The binder covers a patch of the bacterial transposon Tn7 transposition protein TnsB where several strands meet a helix and a neighboring loop. The surface mixes aromatic and aliphatic side chains with charged ones, and an 81-residue minibinder lays its second helix across it. The structures here are all models, so every effect on binding is a prediction and not a measurement.

Target sequence: MFRINEVLKYEGRLFRVLSLLGEQLVWIDLESPKPFPALILRNDLIQSIEDETLFRAEDPHSELAFKNPKPGSSAQIKRDTNYAFVQETLDKLEYFDRKELTARINEVVSSGKVSKPQLYKLLRRYWQRGQTPNALLPDYKHSGGKEKKRVANGKKLGRPREFMRSGFTLSDH

Starting binder sequence: DDEELERLLREFERFLREFERFLEEFRRRAAKNGGSKRSKSRRRFSFRVKFNRFEEQFQDLLDKLEEILERLRRRRRRRRQ

Folding the sequences together gives this model.
Amino acid sequence: MFRINEVLKYEGRLFRVLSLLGEQLVWIDLESPKPFPALILRNDLIQSIEDETLFRAEDPHSELAFKNPKPGSSAQIKRDTNYAFVQETLDKLEYFDRKELTARINEVVSSGKVSKPQLYKLLRRYWQRGQTPNALLPDYKHSGGKEKKRVANGKKLGRPREFMRSGFTLSDH
Amino acid sequence: DDEELERLLREFERFLREFERFLEEFRRRAAKNGGSKRSKSRRRFSFRVKFNRFEEQFQDLLDKLEEILERLRRRRRRRRQ
């Protein structure tokens, strides 16, 4: 029925399915500047498809699955370093538990190896770009190869901040 | 500083006005549309998607407030040292 990482379109906006939780699923807005995973009833999505207000769509980041950085390159090293932070944060975590996520983020940040704003930025990139280590590759296309930019890779539209706080998840799902 | 905080408070006021309009619109639509299962599902889903966007905006405002408060705490610690 629904698949993890598929992309859906609702009212002209794209969303990615992050997880399947029985009668609910977790998804994220691909076009929000500060997105957070949200719980949605599976039957509401099914009804929206039947009503022709929700559609399956092409994944705008599908090419990331096929990228293959050179072994030992700075790109590979940065990807793997960033992915390790994301893995440590999300290990055995359910996306809708904002308290647990905040505790994990604070624990990872306490090592001093990554800042809280940066970790939120990595999490958002990971979720929005398909939950693959390659979501965390540097985007040389947008840097021009000569400048190092701190903007989010691949998305300049409406993404001025990539940092999240508690309170986005509804507890009564 | 004080100017930045005042700007942020104006953003909170704007957010609250927009959110109130959203809730009033939803209440009006619910009163008009009756109680069919399909209509209720459509309203619930539409409300949830839009509400999630307001939650994201609200959290962004709270993050900005926390940044201001953290800067003020650092300035107090430096003065005491």
């Amino acid at each position: 029925m629904f698949r993890i990482n598929e992309v859906l379109k609702y009212e002209g906006r794209l969303f990615r399915v992050l997880s399947l939780l029985g009668e609910q699923l977790v998804w994220i807005d691909l076009e929000s500047p500060k997105p957070f995973p949200a719980l949605i009833l599976r039957n509401d999505l099914i009804q929206s498809i039947e009503d022709e207000t929700l559609f399956r769509a092409e994944d705008p980041h599908s090419e990331l699955a096929f990228k293959n950085p050179k072994p030992g390159s700075s790109a590979q090293i940065k990807r793997d370093t960033n992915y390790a932070f994301v893995q440590e944060t999300l290990d055995k975590l359910e996306y809708f538990d904002r308290k647990e996520l905040t505790a994990r983020i604070n624990e990872v940040v306490s090592s001093g190896k990554v800042s809280k704003p940066q970790l939120y930025k990595l999490l958002r990139r990971y979720w929005q770009r398909g939950q693959t280590p390659n979501a965390l590759l540097p985007d040389y296309k947008h840097s021009g190869g000569k400048e190092k930019k701190r903007v989010a890779n691949g998305k300049k539209l409406g993404r001025p901040r990539e940092f999240m706080r508690s309170g986005f998840t509804l507890s009564d799902h | 500083d004080d100017e930045e905080l005042e700007r942020l408070l104006r953003e909170f006021e704007r957010f609250l006005r927009e959110f109130e309009r959203f809730l009033e619109e939803f209440r009006r639509r619910a009163a008009k549309n009756g109680g069919s299962k399909r209509s209720k599902s459509r309203r619930r889903f539409s409300f949830r998607v839009k509400f999630n966007r307001f939650e994201e905006q609200f959290q962004d405002l709270l993050d900005k407030l926390e940044e201001i408060l953290e800067r003020l705490r650092r300035r107090r610690r430096r003065r005491r040292q």

Every edit is to the binder. Each design is built on and compared with the template, meaning the best design so far, which at first is the starting sequence.

The first design changes Arg42 to Tyr, Val49 to Ala and Arg53 to His, and it ranks much lower. In the template, Arg42 forms a salt bridge with target Asp51, Val49 rests against target Tyr10, and Arg53 lies against the like-charged target Arg13. Tyrosine cannot supply the positive charge, and alanine offers less packing surface than valine. Either loss could matter, but the variant has no reliable modeled pose in which to check.

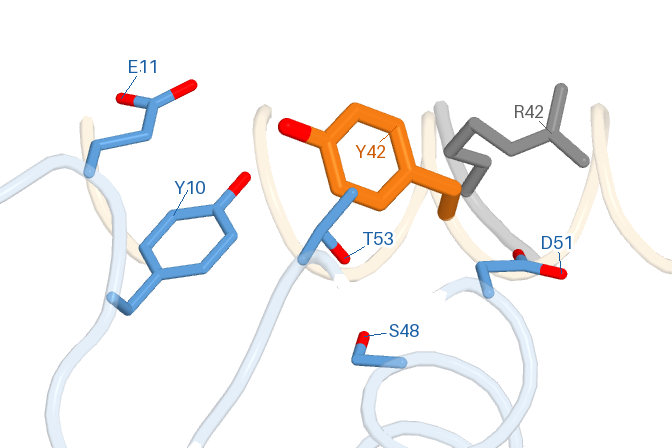
Arg42 to Tyr near target Tyr10, Ser48 and Asp51, with the variant laid onto the template's pose, the old side chain in gray, the new one in orange and target residues in blue. In every panel, a dashed line is a polar contact in that particular model; the text goes by what most predictions agree on, which may be fewer bonds.

With Phe45 to Ile and Glu55 to Leu, predicted binding is weaker. Phe45 sits in a largely hydrophobic pocket formed by target Tyr10, Trp27, Ile40, Asp44, Leu45 and Ser48. Isoleucine keeps only Tyr10, and the binder shifts, bringing its Ser41 against target Gln47. Position 55 has no lasting contact before or after, so the likelier cause is that a short, branched side chain leaves the pocket underfilled.

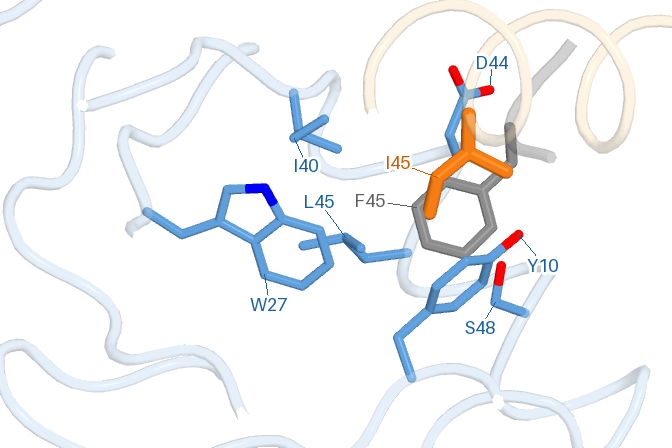
Phe45 to Ile among target Tyr10, Trp27, Ile40, Asp44, Leu45 and Ser48.

Changing Phe45 to Tyr along with Val49 to Gln has a strongly negative predicted effect. Both original side chains pack against target Tyr10, and both replacements bring polar groups to that greasy surface. A hydroxyl or amide is costly to bury without a hydrogen-bond partner, which may be the trouble, although the model yields no dependable placement for this binder.

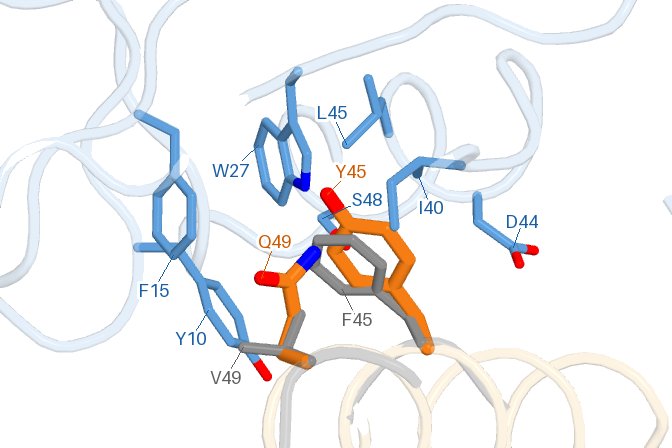
Phe45 to Tyr and Val49 to Gln near target Tyr10, Phe15 and Trp27, with the variant laid onto the template's pose.

The next design combines Arg14 to Glu, Arg38 to Ala and Asp63 to Glu, and it is predicted to bind better. Asp63 pairs with target Lys34 and Arg165, whereas the longer Glu63, in a shifted pose, packs on target Tyr120 and forms a salt bridge with target Arg124. Ala38 gives up the arginine's salt bridge to target Asp51 and only grazes target Gln47. Position 14, on the first helix, has no steady contact in either form.

Elsewhere, binder Ser41, Arg42 and Asn52 gain packing on target Gln47, Asp51 and Ala38 respectively, while binder Glu56 loses a hydrogen bond to the backbone of target Phe36. The new partners of Glu63 are a plausible source of the gain, but no edit is tested alone. All three carry forward in the new template.

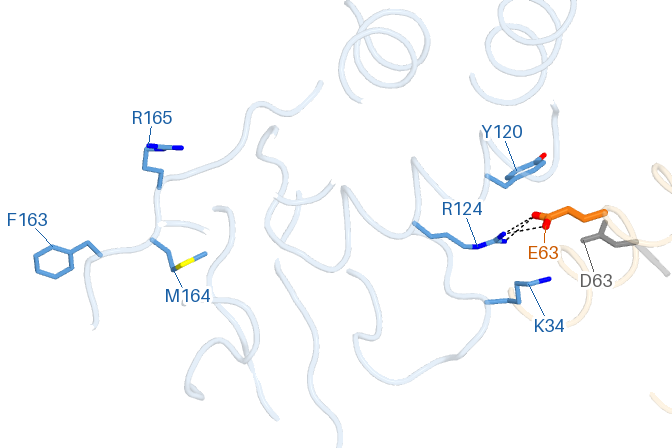
Asp63 to Glu with target Lys34, Tyr120, Arg124 and Arg165.

Together, Glu55 to Ile, Gln59 to Asn and Glu63 to Ser are predicted to be harmful. Gln59 packs on target Phe36 and hydrogen-bonds to target Tyr120, while the shorter asparagine merely brushes target Arg98. Ser63 reaches neither Tyr120 nor Arg124, and Ile55 loses a faint touch on Arg98. Farther along the helix, some contacts are lost and others form, including a salt bridge from binder Arg48 to target Asp44. These apparently do not make up for the lost reach at 59 and 63.

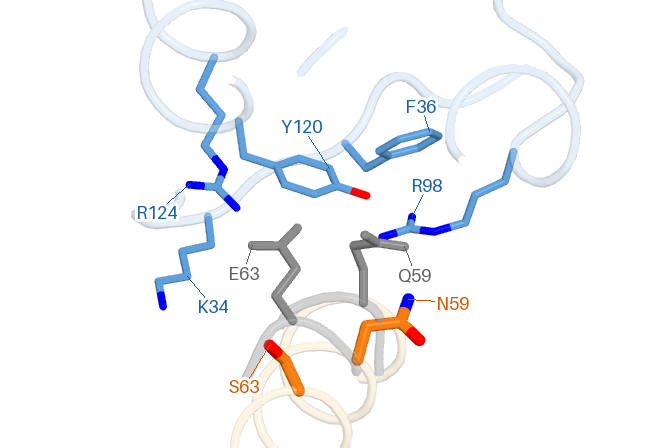
Gln59 to Asn and Glu63 to Ser near target Phe36, Arg98, Tyr120 and Arg124.

A design with Phe45 to Val, Glu56 to Ile and Glu63 to Val ranks far below the template. Valine is much smaller than the ring it replaces in the pocket. The other edits remove the groups with which Glu56 hydrogen-bonds to target Ser32 and Glu63 pairs with target Arg124. With several sites disturbed and no trustworthy pose, the loss cannot be assigned to any one of them.

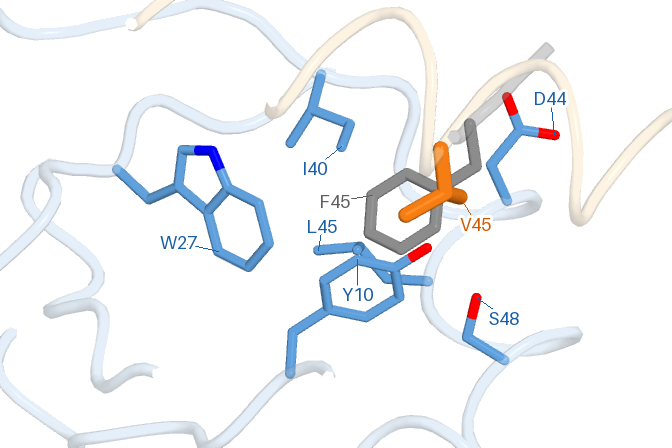
Phe45 to Val with target Tyr10, Trp27, Ile40 and Leu45.

For Arg44 to Ser plus Ser46 to Ala, predicted binding is much weaker. Binder Arg44 lies along target Leu41 and forms a salt bridge with target Asp44, and serine does neither. The hydrogen bond from binder Ser41 to the same aspartate also goes, as does the packing of binder Arg42 on target Asp51. Position 46 only skims target Tyr10 either way, which points to the arginine as the more important loss.

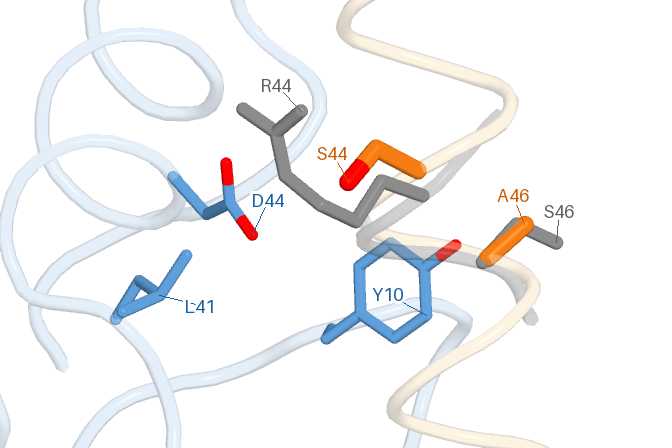
Arg44 to Ser and Ser46 to Ala beside target Tyr10, Leu41 and Asp44.

The predicted effect of Arg42 to Lys, Phe45 to Tyr and Glu55 to Asp is sharply negative. These edits look conservative: lysine keeps the charge that pairs with target Asp51, and position 55 has only a slight contact with target Arg98 to lose. Yet the binder finds no convincing pose, as in the earlier design with Tyr45. That shared edit suggests the pocket has little tolerance for a hydroxyl, without isolating it as the cause.

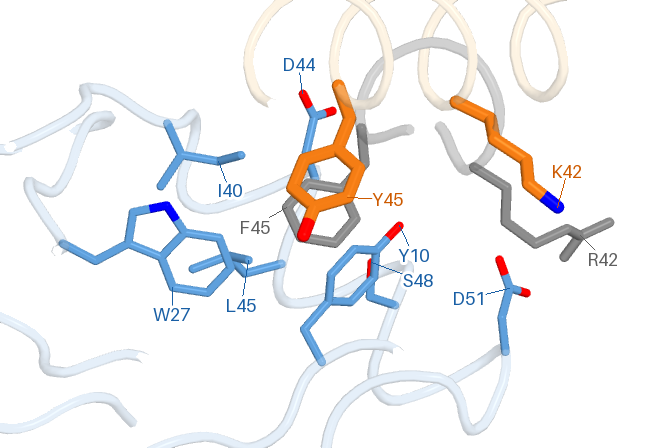
Phe45 to Tyr and Arg42 to Lys with target Tyr10, Trp27, Ile40 and Asp51.

With Gln59 to Asp and Glu66 to Lys, the binder ranks lower. Asp59 keeps neither the packing on target Phe36 nor the hydrogen bond to target Tyr120. Lys66 loses the glutamate's salt bridge to target Lys116 and carries a charge that would repel it. As the pose shifts, binder Glu56 regains its hydrogen bond to the Phe36 backbone, but the unedited Glu63 comes away from target Tyr120 and Arg124. This suggests that the contacts along this stretch support one another.

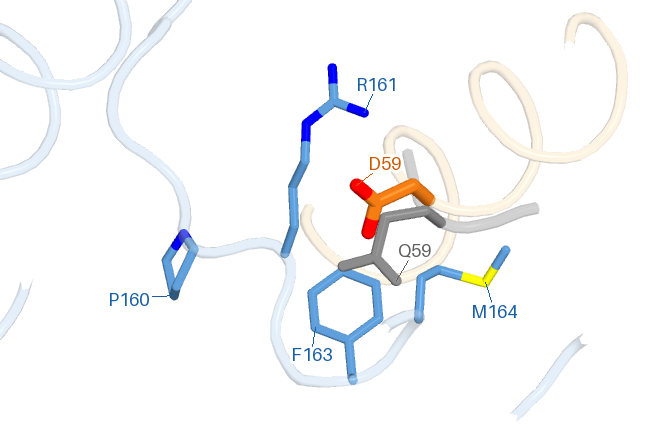
Gln59 to Asp with target Pro160, Arg161, Phe163 and Met164, the old binder laid onto the new pose.

Another design carries Phe45 to Tyr, Ser46 to Met and Gln59 to Leu, and it is predicted to bind far worse. Methionine adds bulk where serine just meets target Tyr10, and leucine cannot make the glutamine's hydrogen bond to target Tyr120. No reliable pose emerges. That Tyr45 gives this result with yet another set of companions adds to the suspicion against it.

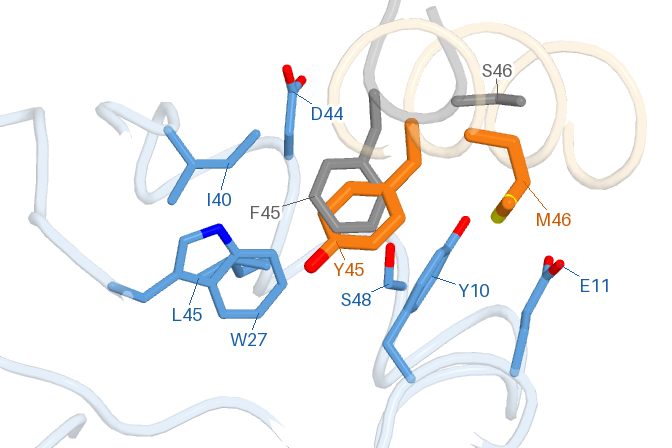
Phe45 to Tyr and Ser46 to Met near target Tyr10, Glu11, Trp27 and Ile40.

Combining Phe45 to Ile, Glu56 to Ile and Glu67 to Asp makes predicted binding weaker. Ile45 touches target Tyr10 and Asp44 but misses the rest of the pocket. Ile56 trades the hydrogen bond to target Ser32 for packing along target Lys34, Pro35 and Phe36, and the shorter Asp67 no longer reaches target Pro117. Neighboring contacts rearrange, with binder Val49 leaving Tyr10 and binder Arg44 moving from target Leu41 toward Asp44. Poor filling of the pocket again seems likely to contribute.

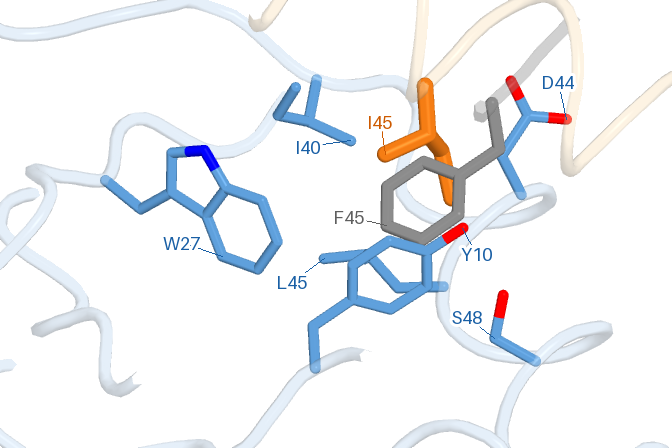
Phe45 to Ile with target Tyr10, Trp27, Ile40 and Asp44.

Val49 to Leu paired with Arg53 to Asn is predicted to be harmful. Leucine still packs on target Tyr10, though binder Phe45 loses its contact with target Ser48. Arg53 sits near the like-charged target Arg13, but in this template it also forms a salt bridge with target Asp29, and asparagine makes no steady contact. The lost bridge may outweigh any relief from repulsion, or the larger leucine may disturb the pocket.

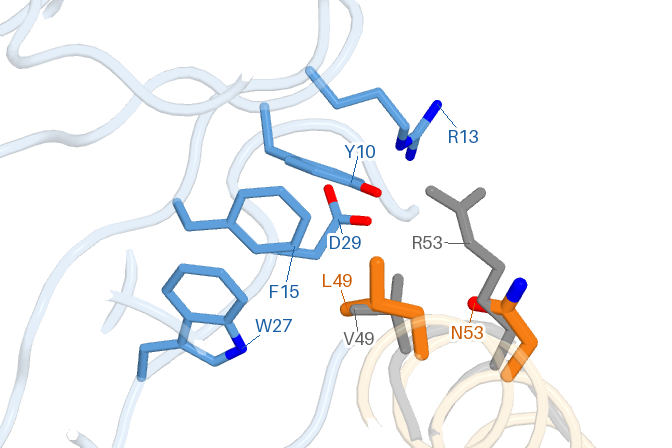
Val49 to Leu and Arg53 to Asn near target Tyr10, Arg13 and Asp29.

The design with Arg48 to Gln and Glu55 to Met ranks higher. Arg48 hydrogen-bonds to the backbone of target Leu39, whereas Gln48 packs on target Ile40 as the pose shifts. Met55, like the glutamate, makes only glancing contact with target Arg98. A smaller, neutral side chain may sit more comfortably at the rim of the hydrophobic pocket, but the contacts do not clearly explain the gain. Both edits join the template.

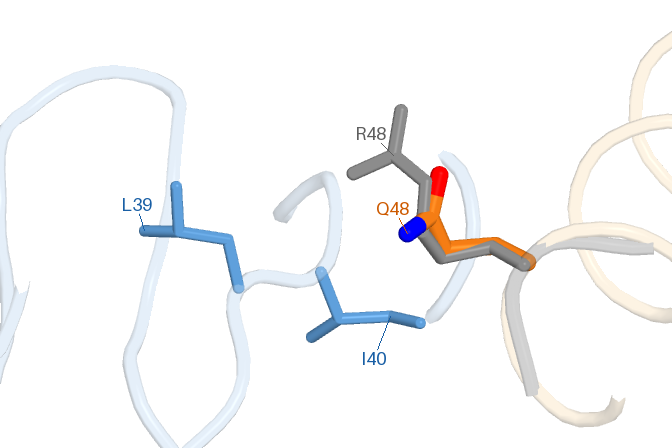
Arg48 to Gln beside target Leu39 and Ile40.

Changing Arg44 to Asn, Glu63 to Met and Glu67 to Asn has a large negative predicted effect. Asn44 loses target Leu41 and Asp44, and binder Ser41 lets go of target Asp44 and Gln47. Met63 still packs on target Tyr120 but cannot pair with target Arg124, and Asn67 hardly reaches target Pro117. In the shifted pose, binder Gln48 and Glu56 gain hydrogen bonds to the target backbone. These seem a poor exchange for salt bridges at both ends of the interface.

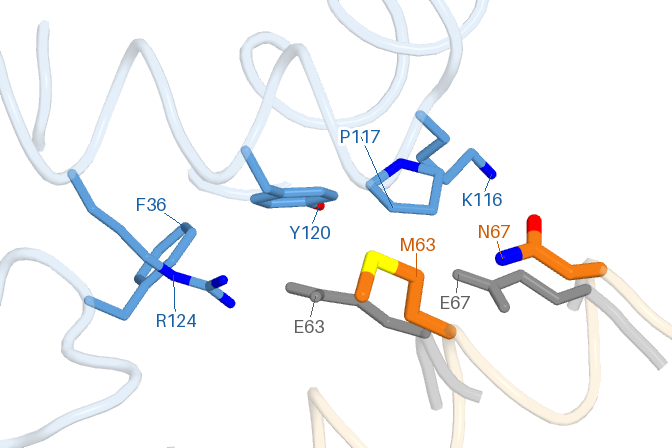
Glu63 to Met and Glu67 to Asn near target Pro117, Tyr120 and Arg124.

With Glu56 to Ile and Gln59 to Tyr, the binder is predicted to bind much worse. Ile56 packs on target Lys34 and Pro35 and removes a like-charge encounter with target Asp29, but gives up the hydrogen bond to target Ser32. In this template, Gln59 packs on target Phe36 and hydrogen-bonds to target Arg98 and Tyr120, while tyrosine only leans on Arg98. The binder shifts, and its Glu67 leaves target Pro117. Extra nonpolar surface appears not to replace well-placed hydrogen bonds here.

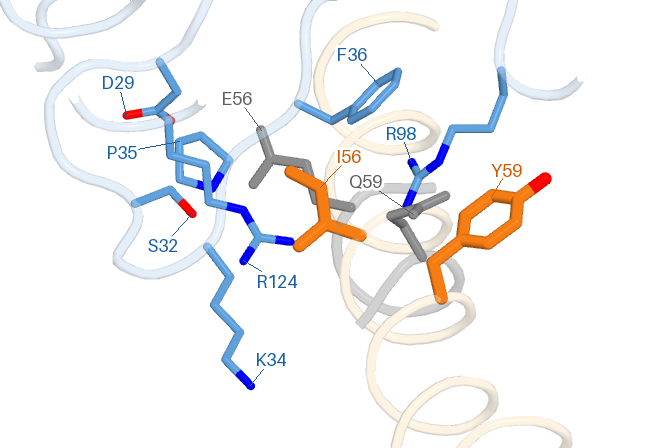
Glu56 to Ile and Gln59 to Tyr near target Ser32, Lys34, Pro35, Phe36 and Arg98.

The pair Glu13 to Arg and Phe45 to Met is predicted to be harmless, ranking about level with the template. Position 13, on the first helix, has no steady contact before or after. The pose shifts, but methionine keeps target Tyr10, Trp27, Ile40, Asp44 and Leu45, missing only Ser48, and binder Arg44 adds packing on Asp44. A long, flexible nonpolar chain can apparently fill the pocket in place of a ring. With no clear gain, neither edit is carried forward.

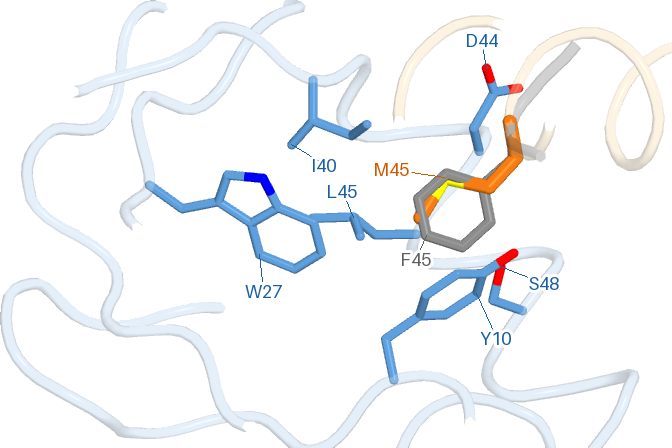
Phe45 to Met among target Tyr10, Trp27, Ile40, Asp44, Leu45 and Ser48.

The best design overall carries Arg14 to Glu, Arg38 to Ala, Arg48 to Gln, Glu55 to Met and Asp63 to Glu. It ranks far higher than the starting binder, and its interface is modeled with confidence.

Final binder sequence: DDEELERLLREFEEFLREFERFLEEFRRRAAKNGGSKASKSRRRFSFQVKFNRFMEQFQDLLEKLEEILERLRRRRRRRRQ

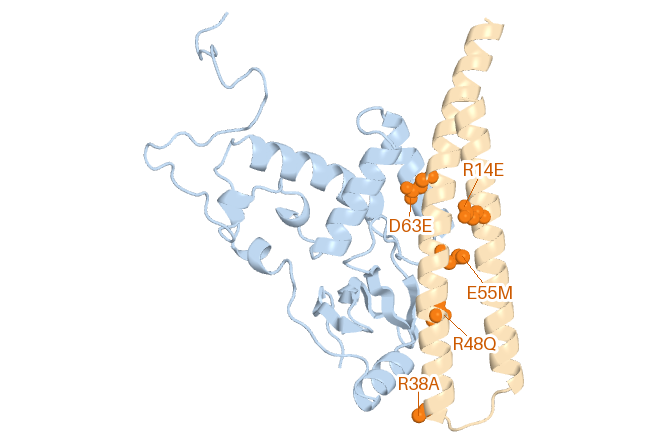
The whole final complex, with the target in pale blue, the binder in pale orange and the side chains that differ from the start as orange spheres.

The predictions favor a binder helix with a hydrophobic anchor flanked by long polar side chains, though each preference is inferred from edits made in groups. Binder position 45 should fill the pocket around target Tyr10, Trp27, Ile40 and Leu45 with phenylalanine or methionine. Beside it, the favored residues are valine at 49 and a neutral glutamine at 48. Arginines at 42 and 44 pair with target Asp51 and Asp44, and arginine at 53 is favored over histidine or asparagine despite the nearby target Arg13.

Farther along, the models favor binder Glu56 for its hydrogen bond to target Ser32, and binder Gln59 for reaching target Phe36, Arg98 and Tyr120. Glutamates at 63, 66 and 67 meet the target helix bearing Lys116, Pro117, Tyr120 and Arg124. On these predictions, the things to avoid are tyrosine or a short, branched residue at 45, a short side chain at 44, shorter or more hydrophobic replacements at 56, 59 and 63, and a positive charge facing target Lys116.